Interviewer: The starting design is a nanobody against an acyl-CoA thioesterase from Chloroflexota.

The target: MAKKDFRFHFRLRVRWPECDAQGIAFNGVYLTWAEVAYSEYCRHLGFRLYKAAELNAFDTVTVKITIEYKAPAFVDEMMEIFVRNVQMGNSSLTLEFELYRQDQEELIASIQGIYATYDNQLRKTYPVPNEVRKLFTHFERTGEVLVFPELAGIEWDKIAS

The binder: EVQLQESGGGLVQAGGSLRLSCAASGSISDMLRMGWYRQAPGKQREVVAVINVFGVTIYVDSVKGRFTISRDNAKNTVYLQMNSLKPEDTAVYYCNVLFKSNLGEGEWGKGTLVTVSS

A model of the two together, with the target as the first chain:
């Protein structure tokens, strides 16, 4: 099953302002859902994406999003959004997102996102830090979440206590 | 309160080298992003090099291959090794350090003058 290829998912309700007059989610909203899913994936890995950017530990820009629409999503439906990291480049990472109705096997949409590690002041990409690479790839391989306090802004001594 | 003190500036002939240091003192927390910036007369301050908490370094193109940023966490110091200096490198050099306890724009040093003569 496609769902069994993923270690992580979360649930998201389709909301009224996200839909057209027929109660069908507007196609552009899937971009917002991908961003939410990326953020939730990072939270599962022990850090908040936007806090890590504020700490200058890890920040990305979106390079490419590919969306395949398979079936409509309707207002007030609960979606299950599955997320995995499928590739780590030198200065980039690729995430796959699969969207299902809650407790159903019908694929609603598939999304691939390519993100580059980026410094806003120099306006340049940079190599994915080894710690970040290990965090993502180790989780996908084993299901274990490694702890890197630098991403969360947590001092090591506070973790040990 | 945290204070940053740059040192190592001065007058040097083109082709020469200098090493800048920026030492942090006071109530120091973990240093997150550290950078060197420079401001030539009549110009805006520009970023020269940065190093992040994981040791990843990034340089502006005009200094890549000639300048090296590094840090010594035990001494709470960030360095800029400047080789093959050119007259265009003449500027006041500032360090900026973002501390975990004081997020935002970070703390700025007072600057050190580097003059490269031809």

How does it sit?

Designer: Every structure and binding outcome here is computed, not measured. Numbering runs sequentially along each chain. The binder's CDR2 lays Val53, Phe54, Val56 and Ile58 across a target surface including Ala57, Leu122, Tyr126, Pro129 and Leu151. Its CDR1 and CDR3 touch target Leu55, while its Arg33 and Asp61 form salt bridges with target Asp119 and Lys124, respectively.

Interviewer: Is mutating the binder with Val53→Leu and Ile58→Val harmful or helpful?

Designer: Harmful, the predictions say. Leu53 keeps the contacts with target Ala57 and Glu150, while the shorter Val58 loses target Asp119. Either mutation could be responsible.

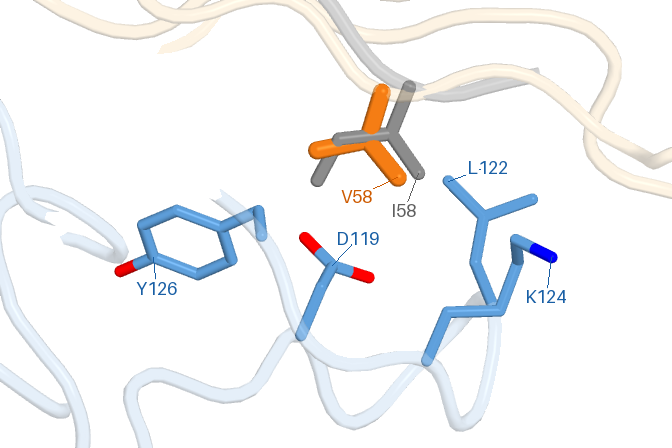
Ile58→Val, old side chain gray and new orange, with target Asp119, Leu122, Lys124 and Tyr126 in blue. Dashes in these pictures mark polar contacts in a single prediction; the text counts only contacts that most of the models share.

Interviewer: Were the binder to carry Val53→Arg and Tyr59→Asn, how would it fare?

Designer: Likely far worse than the start. No reliable pose emerges for this CDR2 pair, so I can only suspect that a long, charged arginine fits badly where valine meets target Ala57.

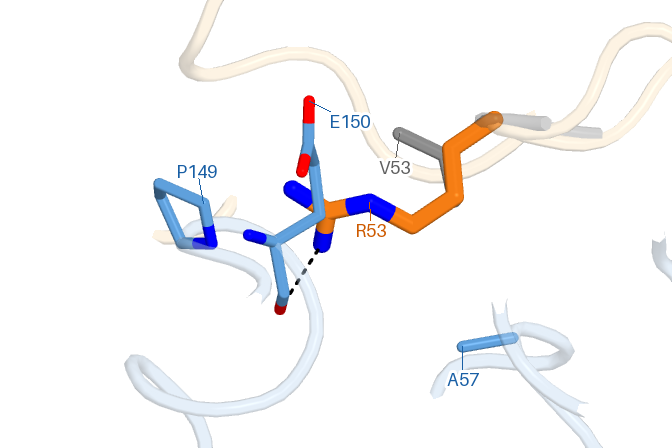
Val53→Arg beside target Ala57, Pro149 and Glu150.

Interviewer: Might Leu98→Lys, in CDR3, be expected to bind more poorly?

Designer: No, predicted binding is similar. Leucine only grazes target Glu54 and Leu55, whereas lysine hydrogen-bonds to target Asn56, perhaps just repaying the cost of shedding water. The start remains the working design.

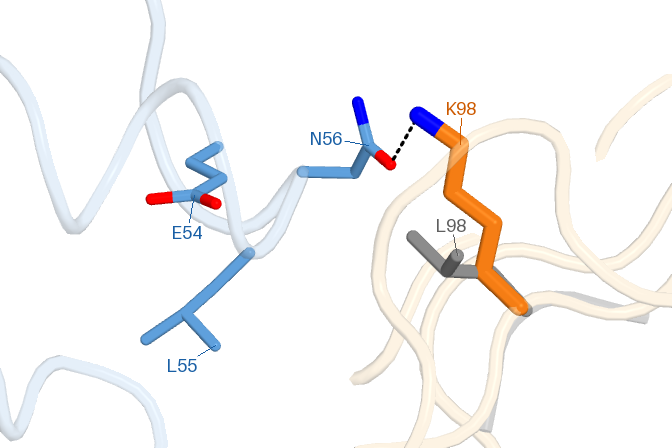
Leu98→Lys beside target Glu54, Leu55 and Asn56.

Interviewer: Would a variant with Asn52→Lys and Ile58→Val bind less well?

Designer: No, it is predicted to bind far better, and becomes the working design. In CDR2, Asn52 hardly reaches the target. Lys52 hydrogen-bonds to target Asn56, lies against Tyr126 and forms a salt bridge with Asp119, which the binder's shortened residue 58 no longer touches. Lysine's reach and charge plausibly suit this acidic spot, though the mutations arrive together.

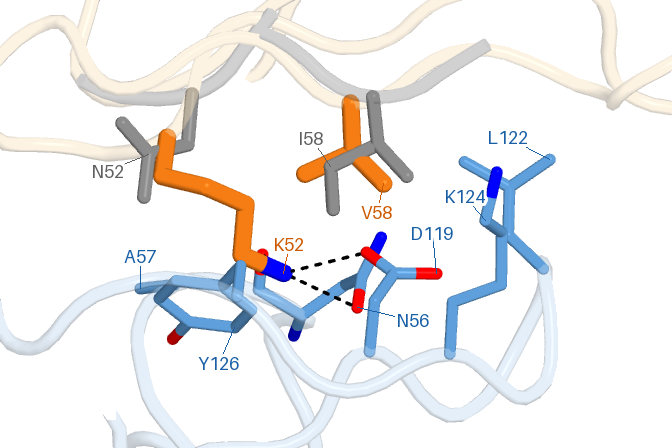
Asn52→Lys and Ile58→Val with target Asn56, Asp119, Leu122 and Tyr126.

Interviewer: What would you expect Val58→Ile with Tyr59→Lys to do to binding?

Designer: Probably weaken it greatly. Ile58 touches the same target residues as valine, but binder position 59 loses its backbone hydrogen bond to target Lys124, and the pose shifts. A new positive charge near that lysine may be unwelcome.

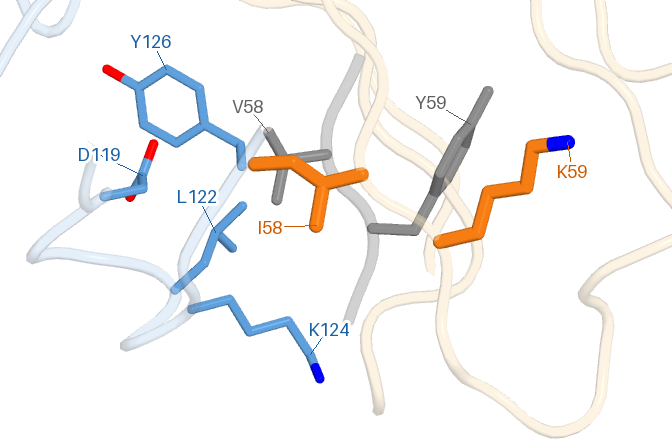
Val58→Ile and Tyr59→Lys with target Leu122, Lys124 and Tyr126.

Interviewer: Where does Val50→Phe stand relative to the working design?

Designer: Behind it, as modelled. This CDR2 valine only brushes the target, while phenylalanine presses against target Asp119, Gln121 and Leu122. The ring may crowd the polar groups around the binder's Lys52 salt bridge, so more contact need not help.

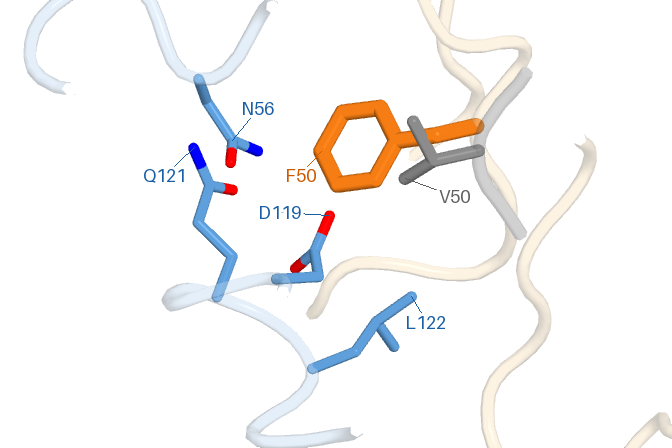
Val50→Phe beside target Asp119, Gln121 and Leu122.

Interviewer: Is Phe54→Tyr harmful or helpful?

Designer: Very harmful, by prediction. Both rings contact target Pro129, Glu131, Val132, Phe148, Glu150 and Leu151, and Tyr54 even adds a backbone hydrogen bond to Glu150. Those contacts don't explain the drop; possibly the hydroxyl is costly to bury in such a greasy pocket.

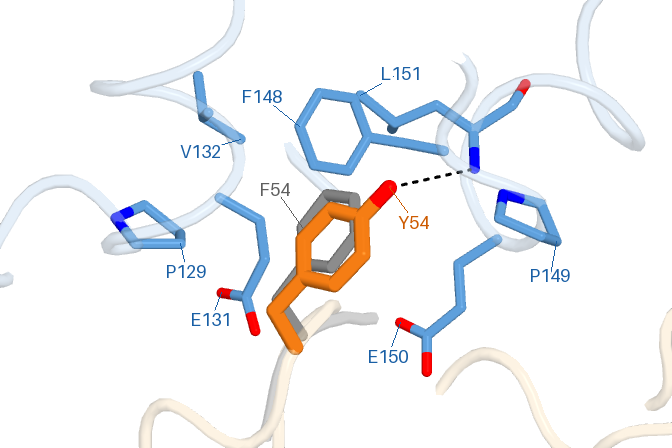
Phe54→Tyr among target Pro129, Val132, Phe148 and Leu151.

Interviewer: How would the binder fare with Phe54→Val and Leu98→Gln?

Designer: Likely far worse, with no dependable pose predicted. Valine probably cannot fill the ring's space, and glutamine replaces a hydrophobic partner of target Leu55.

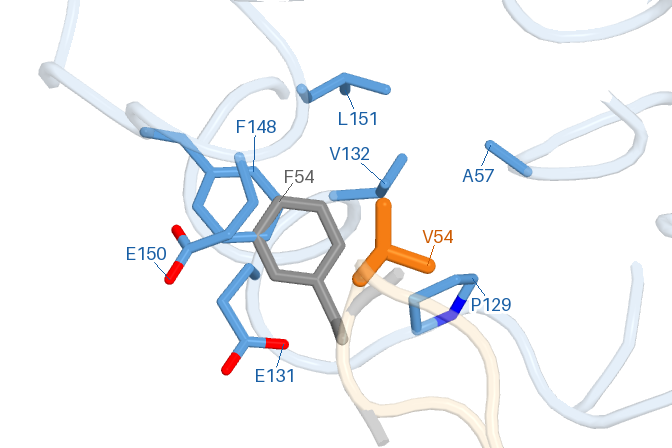
Phe54→Val among target Ala57, Pro129, Phe148 and Leu151.

Interviewer: Might Phe54→Tyr with Gly104→Ala bind more poorly?

Designer: Yes, much poorer binding is expected, and the binder's placement is uncertain. Gly104 in CDR3 only skims target Leu55. Since the tyrosine alone is a large setback, this says little about alanine.

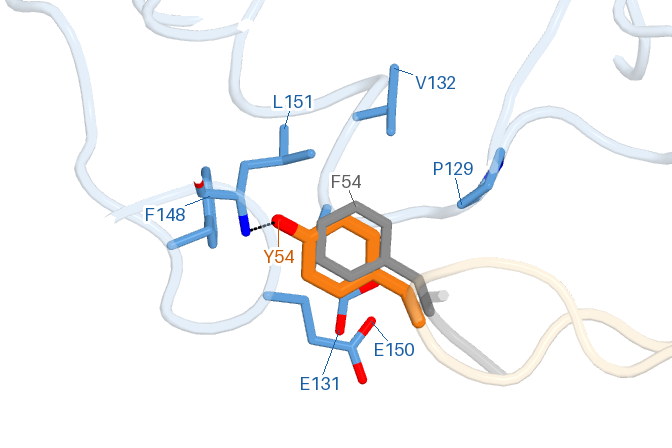
Phe54→Tyr with target Pro129, Glu131, Phe148 and Glu150.

Interviewer: Would Phe54→Leu with Leu98→Gly bind less well than the working design?

Designer: Yes, far less well in the model. Leu54 touches target Ala57, Pro129 and Leu151 but misses Val132 and Phe148. Gly98 lets go of target Leu55, and the binder shifts. Lost hydrophobic bulk at either position could explain it.

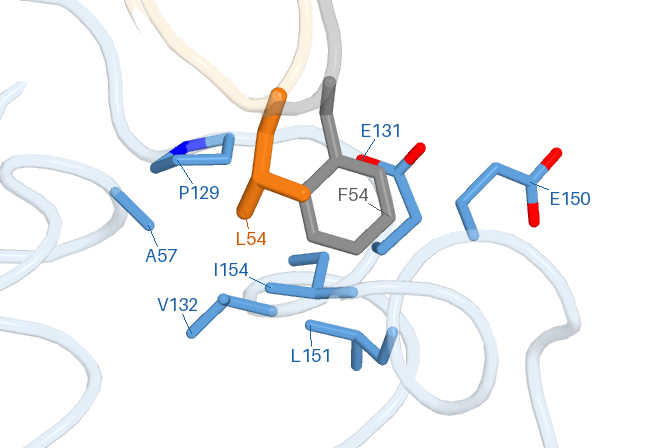
Phe54→Leu among target Ala57, Pro129, Val132 and Leu151.

Interviewer: What should Phe54→Pro with Leu98→Gly do to binding?

Designer: I expect it to weaken sharply. There is no trustworthy pose to interpret, but proline removes the aromatic ring and constrains the CDR2 backbone, while glycine leaves no side chain for target Leu55.

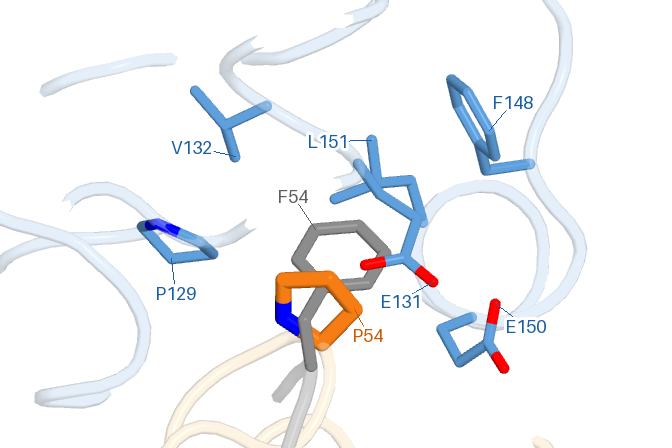
Phe54→Pro among target Pro129, Val132, Phe148 and Leu151.

Interviewer: Where does the Val56→Leu variant stand?

Designer: Behind the working design in predicted binding. This CDR2 valine rests on target Tyr126 and Pro129, while leucine keeps only Tyr126. Valine's compact branching seems to fit better.

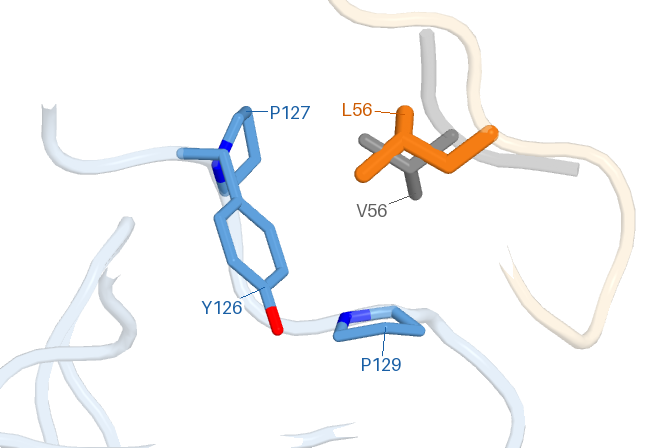
Val56→Leu beside target Tyr126, Pro127 and Pro129.

Interviewer: Is Val53→Leu on its own harmful or helpful?

Designer: Helpful, according to the prediction, and it joins the working design. Leu53 keeps target Ala57, adds a backbone-to-backbone hydrogen bond with it, and reaches target Glu150. Only Lys52 separates this variant from the unfavorable first one, which supports that lysine's importance.

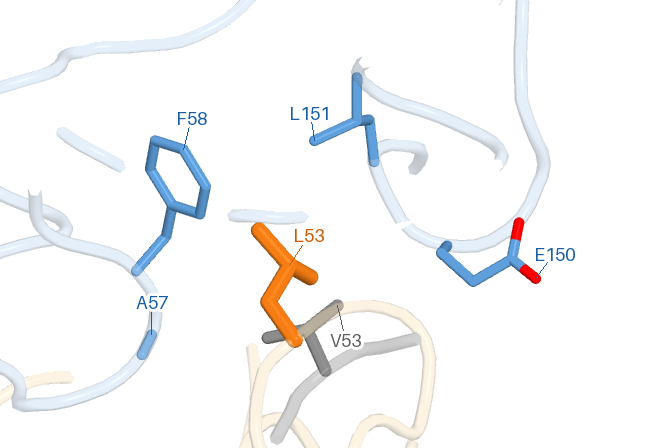
Val53→Leu beside target Ala57, Glu150 and Leu151.

Interviewer: Were the binder to carry Leu53→Gly and Leu103→Ile, how would it fare?

Designer: Far worse, the model suggests. Gly53 gives up the packing against target Ala57 and Glu150. In CDR3, Leu103 touches target Leu55, Ile154, Glu155 and Trp156 and makes a backbone hydrogen bond with Ala160; isoleucine retains only Leu55. Both losses may contribute.

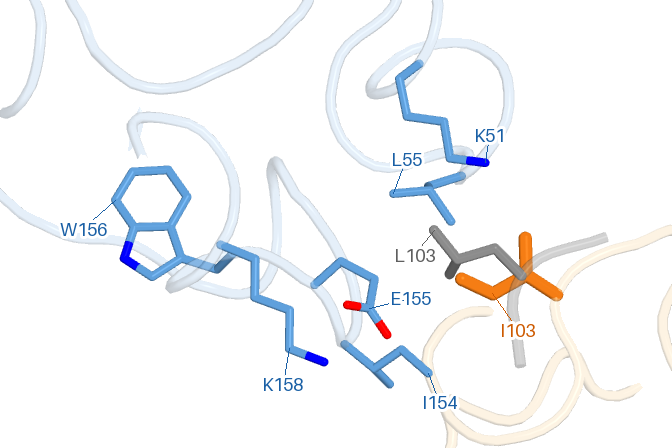
Leu103→Ile with target Leu55, Ile154, Glu155 and Trp156.

Interviewer: Might Leu98→Lys with Leu103→Pro bind more poorly?

Designer: No, better binding is expected, and both are carried forward. Lys98 still lies against target Leu55 and adds a hydrogen bond to its backbone. Pro103 keeps only target Leu55 and Glu155, but may stiffen CDR3 usefully. Lys98 alone makes little difference in the starting design, so the gain could come from proline, the pairing or the changed surroundings.

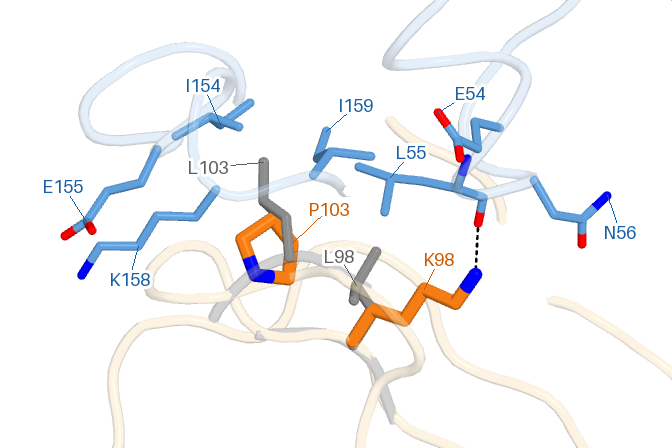
Leu98→Lys and Leu103→Pro with target Leu55, Asn56, Ile154 and Glu155.

Interviewer: Would Lys52→Gln with Val56→Phe bind less well?

Designer: Yes, computed binding is much weaker. Gln52 trades the salt bridge with target Asp119 for a hydrogen bond and loses the backbone of target Asn56. Phe56 touches target Pro127 instead of Pro129. Lost charge and added bulk are both plausible causes.

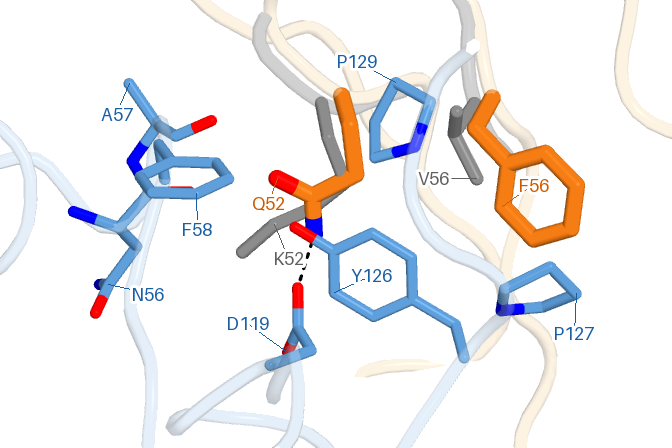
Lys52→Gln and Val56→Phe with target Asn56, Asp119, Pro127 and Pro129.

Interviewer: What would you expect from Arg33→Glu with Phe54→Tyr?

Designer: Greatly weakened binding is predicted, without a settled pose. Arg33 in CDR1 lies against target Asn56 and Ala57, and glutamate may suit this acidic neighborhood poorly. The tyrosine could account for the drop by itself, though.

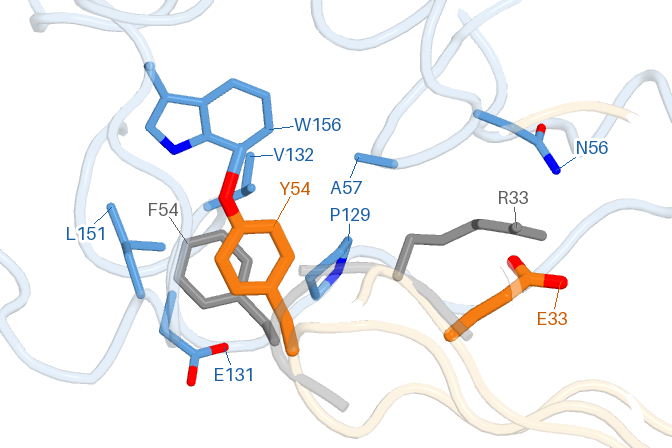
Arg33→Glu and Phe54→Tyr with target Asn56, Ala57, Pro129 and Leu151.

Interviewer: Which design comes out best overall?

Designer: The one carrying Asn52→Lys, Val53→Leu, Ile58→Val, Leu98→Lys and Leu103→Pro. It is predicted to bind far better than the start, with a confidently modelled interface.

Its sequence: EVQLQESGGGLVQAGGSLRLSCAASGSISDMLRMGWYRQAPGKQREVVAVIKLFGVTVYVDSVKGRFTISRDNAKNTVYLQMNSLKPEDTAVYYCNVKFKSNPGEGEWGKGTLVTVSS

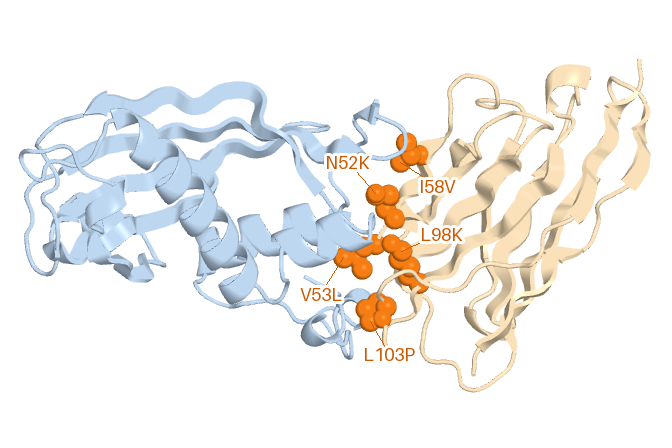
The final complex, target pale blue and binder pale orange, with side chains that differ from the start as orange spheres.

Interviewer: So what does this target want from a binder?

Designer: The predictions favor an interface built around CDR2. Phe54 fills the target pocket of Pro129, Val132, Phe148 and Leu151, and Lys52 brings a long, positive side chain to target Asp119. Leu53 covers target Ala57 and Glu150, with compact valines at binder positions 56 and 58 against target Tyr126. In CDR3, they favor Lys98 and Pro103 together against target Leu55.

They disfavor extra bulk at binder positions 50 and 56, and every tested variant that replaces Phe54, even with tyrosine. Replacing the binder's Lys52 or Tyr59, or putting glycine or arginine at its position 53, also looks risky, though that evidence comes from paired mutations.